Binding a nanobody to an acidic surface of acyl carrier protein

A surface of carboxylates and exposed backbone poses a difficult problem in recognition. Its polar groups are already well solvated, and a binder has to replace the water it displaces with partners of suitable charge and geometry. The site considered here, on an acyl carrier protein from Pseudomonas, is of this kind, with short loops and neighbouring helices presenting glycines, acidic side chains and a tyrosine. The binder is a nanobody of 124 residues. All structures and outcomes described are computed predictions, and none has been tested experimentally.

Target sequence: MDNEALRNKLNVMIAEQLGISEQEVSRGYGGYGHTLENLGADEYDIISLLMALSGEFGISISDEDAQTLDTPKAIYEYILKQTKG

Starting nanobody: QVQLVESGGGLVQPGGSLRLSCAASGFTDRIRVMAWFRQAPGKEREGVSWLRIIDGSTTYVDSVKDRFTISRHNANNTVYLQMNMLKPEDTAIYYCAARSSASRDYEPERFRYWGQGTQVTVSS

Predicted complex (target, then binder):
């Protein structure tokens, strides 16, 4: 899966979990502090999203790593590292 | 904390109308969904209608579609439920609920703030 396809798939999953548009998710890649919380996630939403990502990409996300995954950009970079590195 | 206070319940004949109000106060800046639920005697609490604050979009349970309208007053954090063509099966305690999550999972356990409820009785 190339990087653009990964980003598109990630955007769909985040948008569905948070009840927002993919366009709104895309703004979270700008590094402006657009956290998942600022996009409308509560703690349950974030946990549910990370569980869905673990299942979809076949990865294990430790509690320690999960604490750093607070933006769409951070999640994208993490998934890329875990699946291509 | 957020406090929710319902009003407008009462006794009405079948086919009649009522308007419920829910006034929200406290730290409301992060509230993203406000909703109405109801609980009839001997039944579980069920969702009735939901309003998303950011864009004003609305959702209804099928049994009240085209009879009930959820709306919001822009200036004072008050949400309304206009109930028309009321039927005896609409008899219930109606609860206002609110939460910060923008998720579209509207199960009752996903709502953090609840009002005390207001009784609606539809009887001849």
């Amino acid at each position: 899966m190339d990087n653009e396809a990964l980003r598109n798939k990630l955007n769909v999953m985040i948008a569905e979990q948070l009840g927002i548009s993919e366009q709104e998710v895309s703004r979270g890649y700008g590094g402006y502090g657009h956290t998942l919380e600022n996009l409308g996630a509560d703690e349950y939403d974030i946990i549910s999203l990370l569980m869905a990502l673990s299942g979809e990409f076949g990865i294990s996300i430790s509690d320690e790593d999960a604490q750093t995954l607070d933006t769409p950009k951070a999640i994208y970079e993490y998934i890329l590292k875990q699946t291509k590195g | 904390q957020v406090q929710l206070v319902e009003s407008g319940g009462g006794l009405v004949q079948p086919g009649g109308s009522l308007r419920l109000s829910c006034a929200a106060s406290g730290f409301t800046d992060r509230i993203r969904v406000m909703a109405w639920f109801r609980q009839a005697p001997g039944k579980e609490r069920e969702g009735v209608s939901w309003l998303r604050i950011i864009d004003g979009s609305t959702t209804y349970v099928d049994s009240v579609k085209d009879r009930f309208t959820i709306s919001r007053h822009n200036a004072n954090n008050t949400v309304y439920l206009q109930m028309n063509m009321l039927k005896p099966e609409d008899t219930a305690i109606y609860y206002c609920a609110a939460r910060s999550s923008a998720s579209r999972d509207y199960e009752p356990e996903r709502f953090r703030y609840w009002g005390q409820g207001t009784q609606v009785t539809v009887s001849s």

Numbering is sequential along each chain and follows no antibody scheme. In the starting model, R30 of the binder's CDR1 loop forms a salt bridge with target E37, and R32 rests against target G40. In CDR2, R52 donates a hydrogen bond to the backbone of target G19. CDR3 supplies the rest: S101 lies against target D42 and bonds to D45, the backbones of A102 and S103 pair with those of target G40 and L18 respectively, R104 leans on target G19, and R110 forms salt bridges with target D42 and D45 while lying against Y44. Every change is made in the binder and judged against the parent sequence, meaning the best design up to that point.

Trial 1 changes R to D at position 30 and S to T at position 101, and computed binding goes down sharply. The variant has no reliably modelled placement on the target. Aspartate would bring a negative charge to where R30 paired with target E37, while threonine adds a methyl group beside target D42 and D45. Either could be responsible.

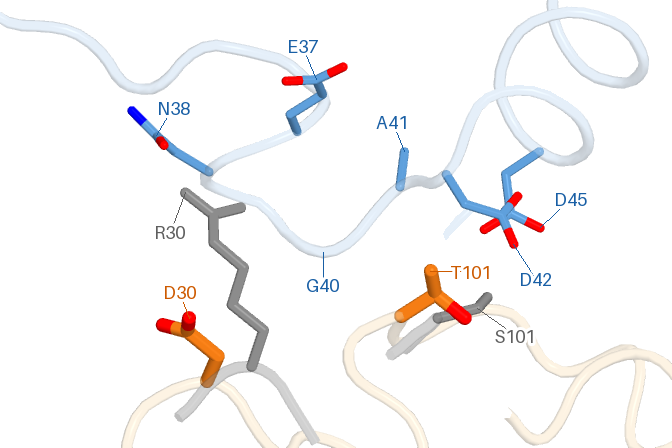
R to D at position 30 and S to T at position 101 near target E37, D42 and D45, with old side chains gray, new ones orange and target residues blue. Each close-up shows one of several predicted models, with close polar atoms joined by dashes; the discussion ignores those that don't recur across predictions.

In trial 2, R to I at position 52 is predicted to bind worse. The arginine bonds to the backbone of target G19, which a hydrocarbon side chain cannot do. Losing that bond, along with a positive charge, may explain why the model no longer settles on a binding geometry.

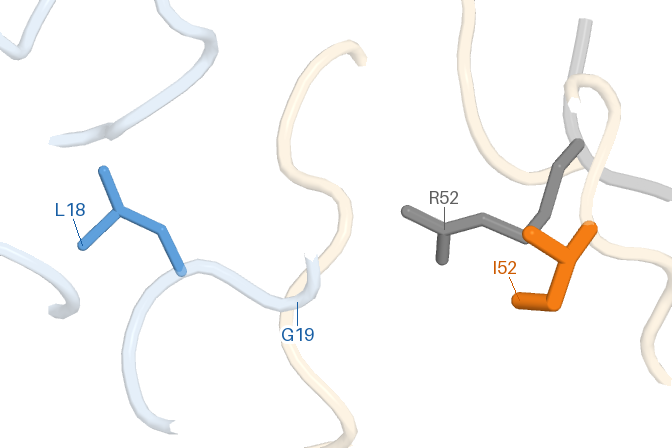
R to I at position 52, with target L18 and G19.

Trial 3, S to K at position 101, is expected to hurt badly. Lysine might seem a natural partner for target D42 and D45, yet no dependable complex emerges. Serine bonds to D45 from very near the main chain, and a long side chain probably cannot fit there, whatever its charge.

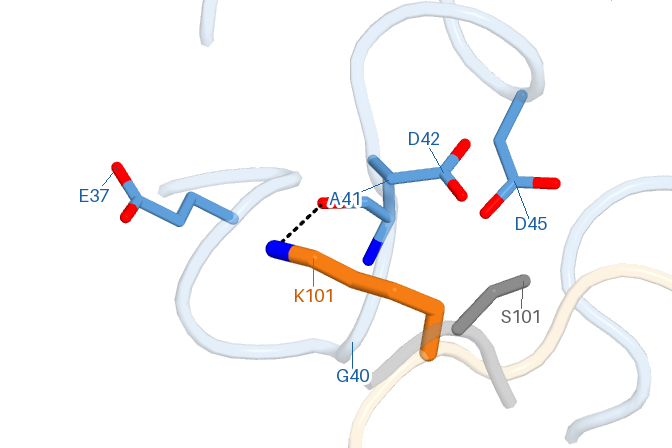
S to K at position 101, with target G40, D42 and D45.

With R to S at position 32, trial 4 leaves computed binding about the same. Serine gives up the arginine's contact with target G40, and binder A102 also loses its backbone bond and packing there. These contacts appear dispensable in this setting, and the parent sequence keeps its arginine.

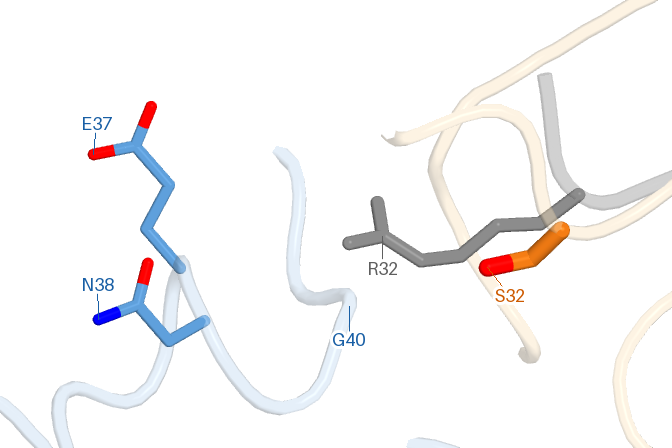
R to S at position 32, with target E37, N38 and G40.

Trial 5 combines S to A at position 100 with S to Q at position 103, and the variant is predicted to bind worse. Binder S100 only grazes target G40 and D42, and alanine still grazes G40. Glutamine keeps the main-chain bond to target L18 and adds hydrogen bonds to the backbone of E16 and Q17. The added bonds do not translate into a gain, and the contacts leave it unclear which change is costly.

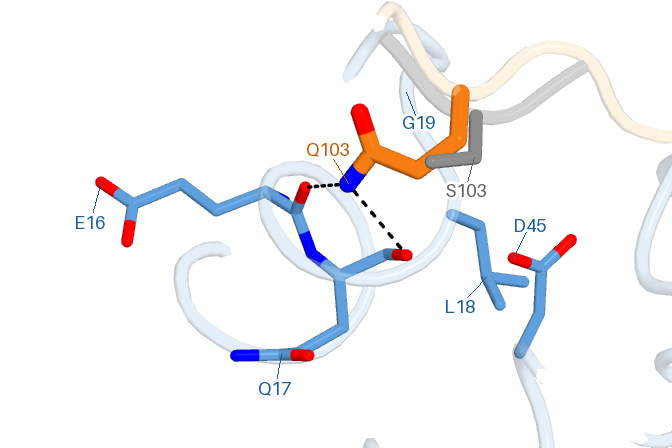
S to Q at position 103, with target E16, Q17 and L18.

For trial 6, S to H at position 101 and A to N at position 102, computed binding falls steeply. The variant cannot be placed with confidence. Both changes enlarge residues that sit close to the target, S101 against D42 and D45 and A102 against G40, so crowding is plausible at either position.

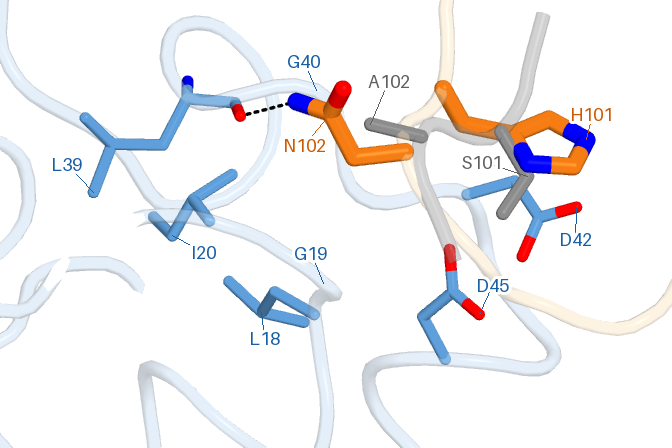
S to H at position 101 and A to N at position 102, with target L18, G40, D42 and D45.

Trial 7 changes E to K at position 109 in CDR3, and the variant is predicted to bind better. The glutamate has no lasting contact, and the lysine merely brushes target Y44. The likely benefit is electrostatic, since a negative charge becomes positive near an acidic surface. The loop also adjusts: the backbone bond to target G40 passes from binder A102 to S101, and A102 no longer packs there. This variant becomes the parent sequence.

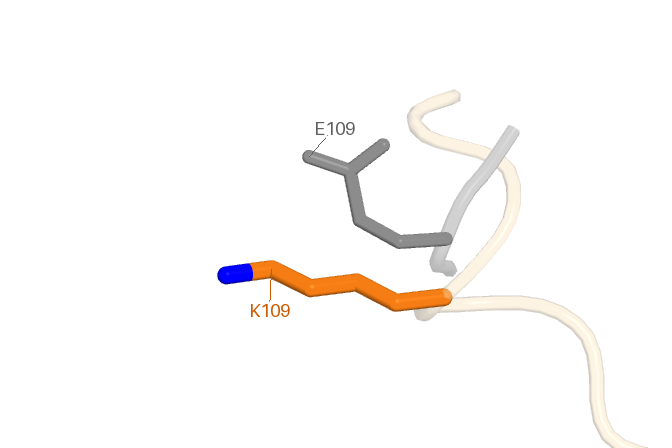
E to K at position 109, with no target residue close enough to be drawn.

In trial 8, A to G at position 102 is expected to help. The alanine makes only glancing contact with target L18, G19, I20 and G40, whereas glycine forms a main-chain hydrogen bond with L18. Removing the methyl group presumably lets the loop approach more closely or adopt a more suitable conformation. In CDR1, R30 now bonds to and rests on target N38, and R32 gains packing against target I20. The glycine joins K109 in the parent sequence.

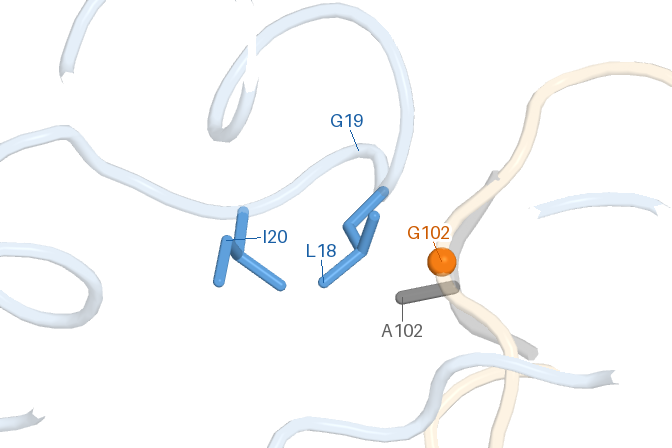
A to G at position 102, with target L18, G19 and I20.

Trial 9 pairs R to Y at position 52 with S to T at position 103, and computed binding drops a long way. No trustworthy arrangement of the complex remains. Tyrosine may be unable to reproduce the arginine's bond to target G19, and branched threonine may disturb the main-chain pairing with target L18. The trial cannot separate these effects.

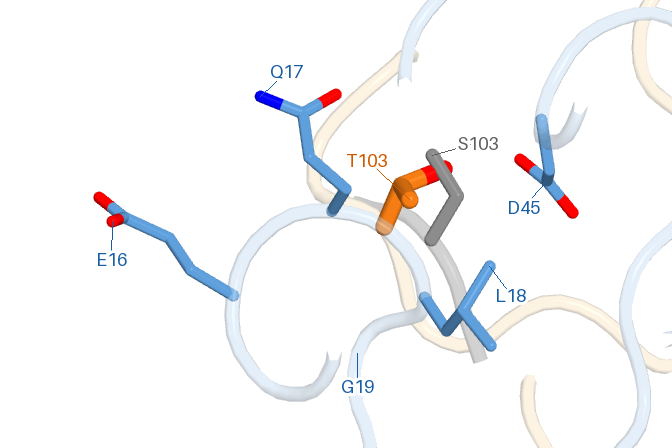
S to T at position 103, with target Q17, L18 and G19.

Trial 10, S to F at position 101, is predicted to bind far worse. The serine now bonds both to the target's G40 backbone and to its D45 side chain. Phenylalanine has no hydroxyl and would press a large nonpolar ring against carboxylates, which may be why the modelled placement becomes uncertain.

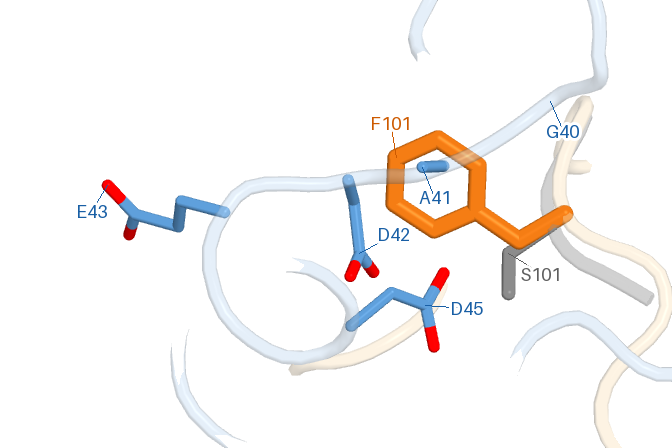
S to F at position 101, laid onto the earlier design's pose, with target G40, D42 and D45.

The change in trial 11, R to E at position 110, is expected to hurt severely. Arginine bridges target D42 and D45 and lies against Y44. Glutamate would turn that attraction into repulsion, and the model finds no convincing way to dock the variant.

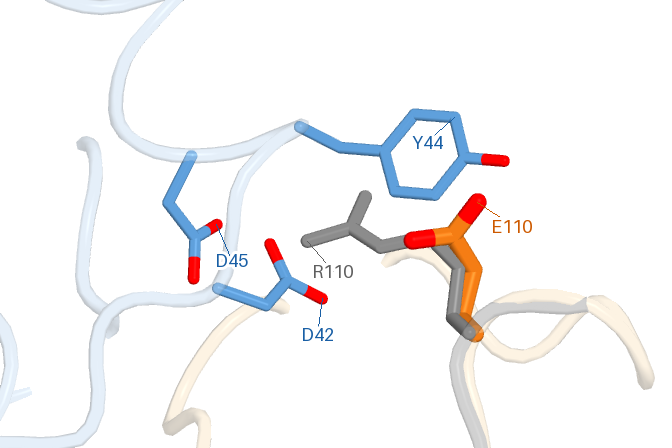
R to E at position 110, laid onto the earlier design's pose, with target D42, Y44 and D45.

Trial 12 changes R to A at position 52 and R to G at position 104, and computed binding goes down heavily. Binder R52 bonds to target G19, while R104 by now only skims it. The variant lacks both positive charges and has no well-defined bound position. Trial 2 makes position 52 a suspect, but a contribution from position 104 cannot be excluded.

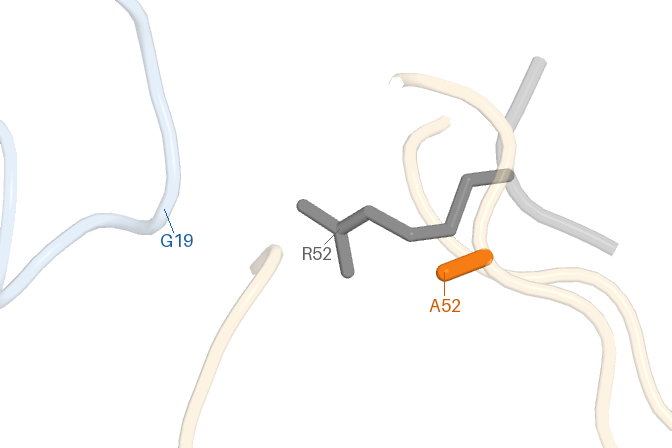
R to A at position 52, with target G19.

In trial 13, R to D at position 32 is predicted to bind much worse. In this parent sequence the arginine lies on target I20, forms a salt bridge with E24 and bonds to the backbone of L39. Aspartate would forfeit these interactions and bring like charges together, and its complex is not reliably modelled. The contrast with trial 4 may reflect the negative charge, the larger role R32 has since acquired, or both.

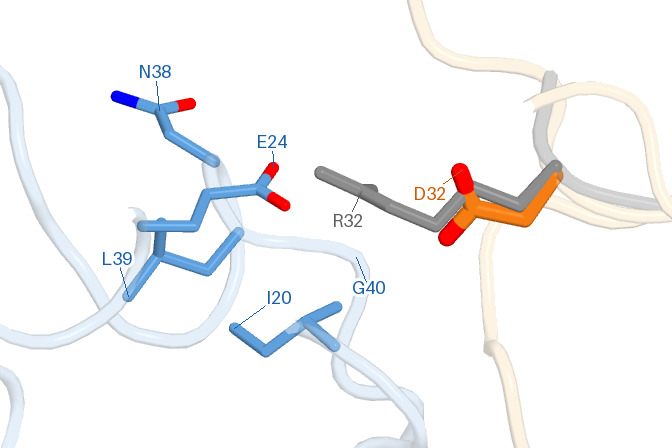
R to D at position 32, laid onto the earlier design's pose, with target I20, E24 and L39.

With R to H at position 110, trial 14 sends computed binding far down. Histidine is shorter than arginine and mostly uncharged at neutral pH, so it is unlikely to bridge target D42 and D45. Although its ring could in principle stack on target Y44, no secure placement results.

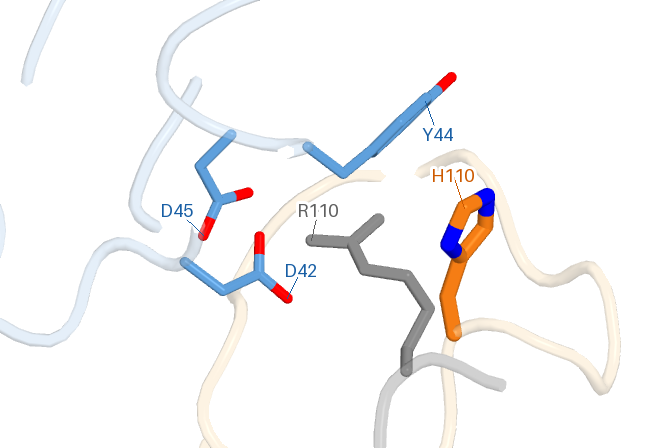
R to H at position 110, with target D42, Y44 and D45.

Trial 15, R to N at position 110, is expected to hurt greatly. The bound geometry is again unresolved. An amide can donate hydrogen bonds, but asparagine seems to lack the reach and charge with which arginine engages target D42 and D45.

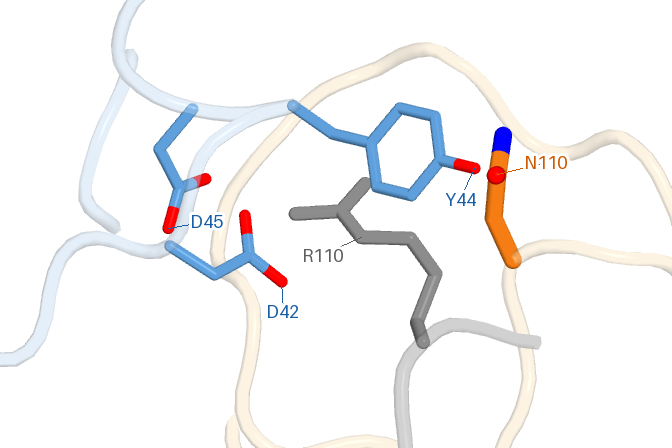
R to N at position 110, with target D42, Y44 and D45.

Trial 16 changes S to G at position 101, and the variant is predicted to bind far worse. Glycine cannot crowd the site, yet the model loses its confidence in the complex. Small size is apparently not enough: the hydroxyl that bonds to target D45 probably matters, and extra flexibility may also loosen the backbone pairing with target G40.

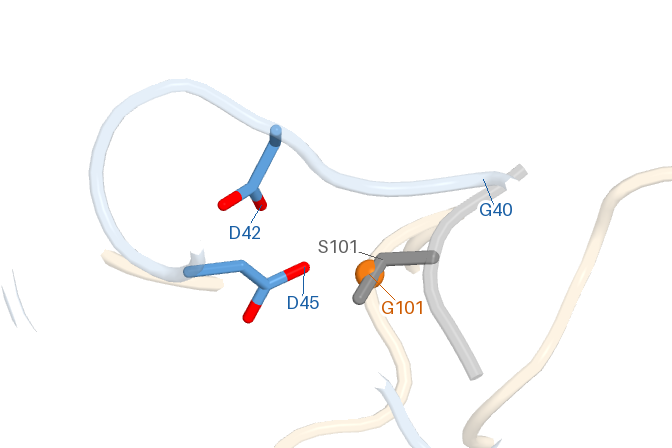
S to G at position 101, with target G40, D42 and D45.

For R to M at position 110, in trial 17, computed binding declines steeply. Methionine is long and could lie against target Y44, but it offers no salt bridge to D42 or D45, and no stable placement is found. Together with the other replacements here, this suggests that the charged guanidinium group is the important feature.

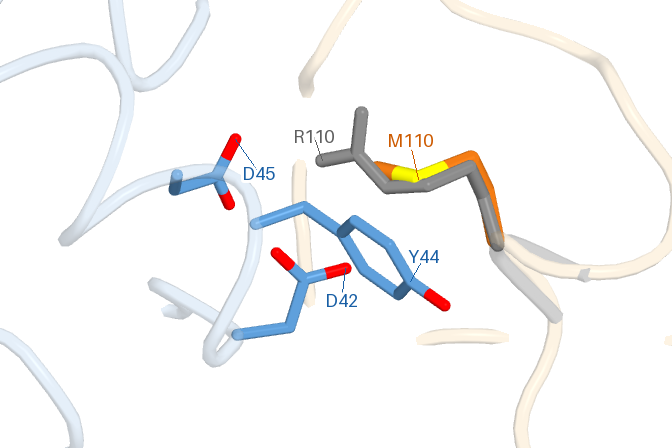
R to M at position 110, laid onto the earlier design's pose, with target D42, Y44 and D45.

In trial 18, S to Y at position 101 is expected to hurt considerably, by a large margin. Tyrosine has a hydroxyl, but carries it at the far end of a ring, and the variant cannot be docked convincingly. The bond to target D45 seems to require a donor held close to the main chain, with little bulk around it.

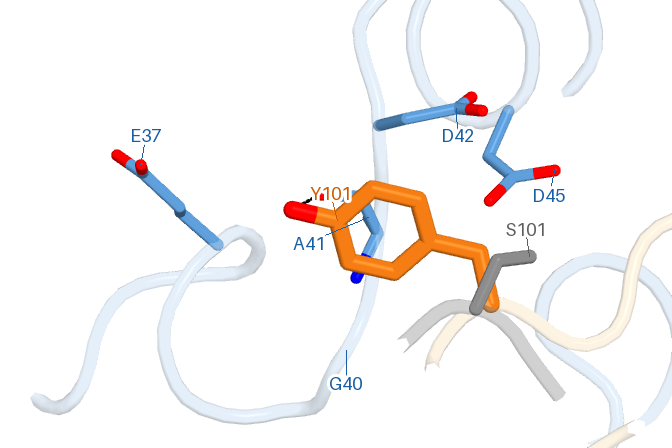
S to Y at position 101, with target G40, D42 and D45.

Trial 19 combines I to T at position 54 with S to N at position 103, and the variant is predicted to bind better. Position 54, in CDR2, has no persistent target contact with either residue. Asparagine preserves the main-chain pairing with target L18 and adds a hydrogen bond to the backbone of Q17. That bond is a plausible source of the gain, but glutamine also reached Q17 in the unfavorable trial 5, and neither change here is tested alone. Both are carried forward.

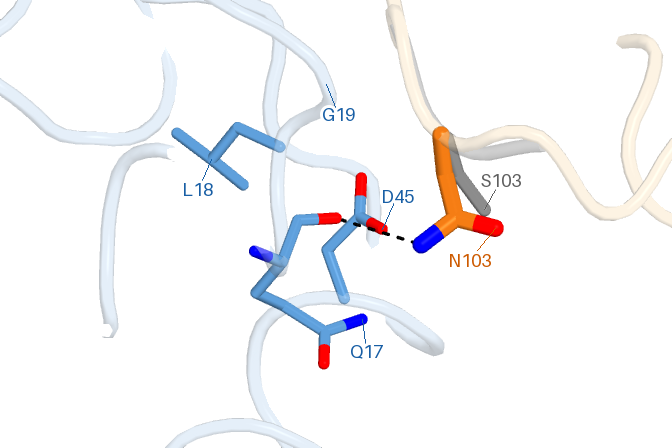
S to N at position 103, with target Q17, L18 and G19.

The design from trial 19 is the best overall, with a confidently modelled interface, and it is predicted to bind far better than the start. It carries I to T at position 54, A to G at position 102, S to N at position 103 and E to K at position 109. In its model, binder K109 rests on target Y44, and binder S100 bonds to the backbone of target G40.

Final nanobody: QVQLVESGGGLVQPGGSLRLSCAASGFTDRIRVMAWFRQAPGKEREGVSWLRITDGSTTYVDSVKDRFTISRHNANNTVYLQMNMLKPEDTAIYYCAARSSGNRDYEPKRFRYWGQGTQVTVSS

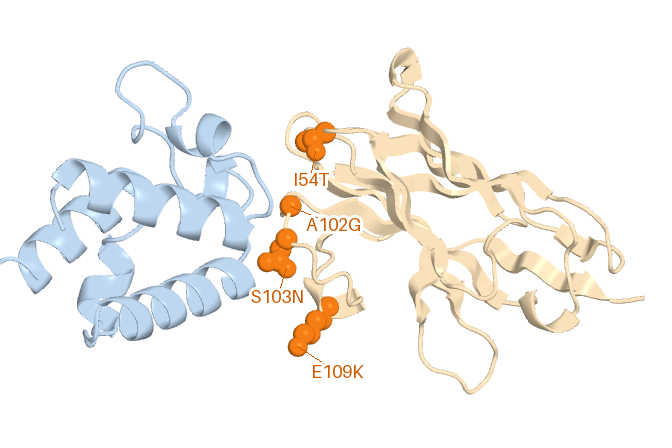
The whole final complex, with the target pale blue, the binder pale orange and side chains that differ from the start as orange spheres.

For this target, the predictions favor a binder that meets the carboxylates with positive charge and fits a compact loop against the exposed backbone. They favor arginine at binder position 110, bridging target D42 and D45 beside Y44, and serine at 101, bonding to target D45 and G40. Glycine at 102 and asparagine at 103 suit the backbone of target Q17 and L18, although the asparagine's own contribution is not isolated. Arginine is preferred at 52 for target G19, and lysine over glutamate at 109. In CDR1, the best model has R32 engaging target I20, E24 and L39, and R30 engaging N38, though R30 is never changed alone. The predictions argue against acidic residues at 32, 109 and 110, neutral substitutes at 110, and either enlarging the serine at 101 or removing its hydroxyl.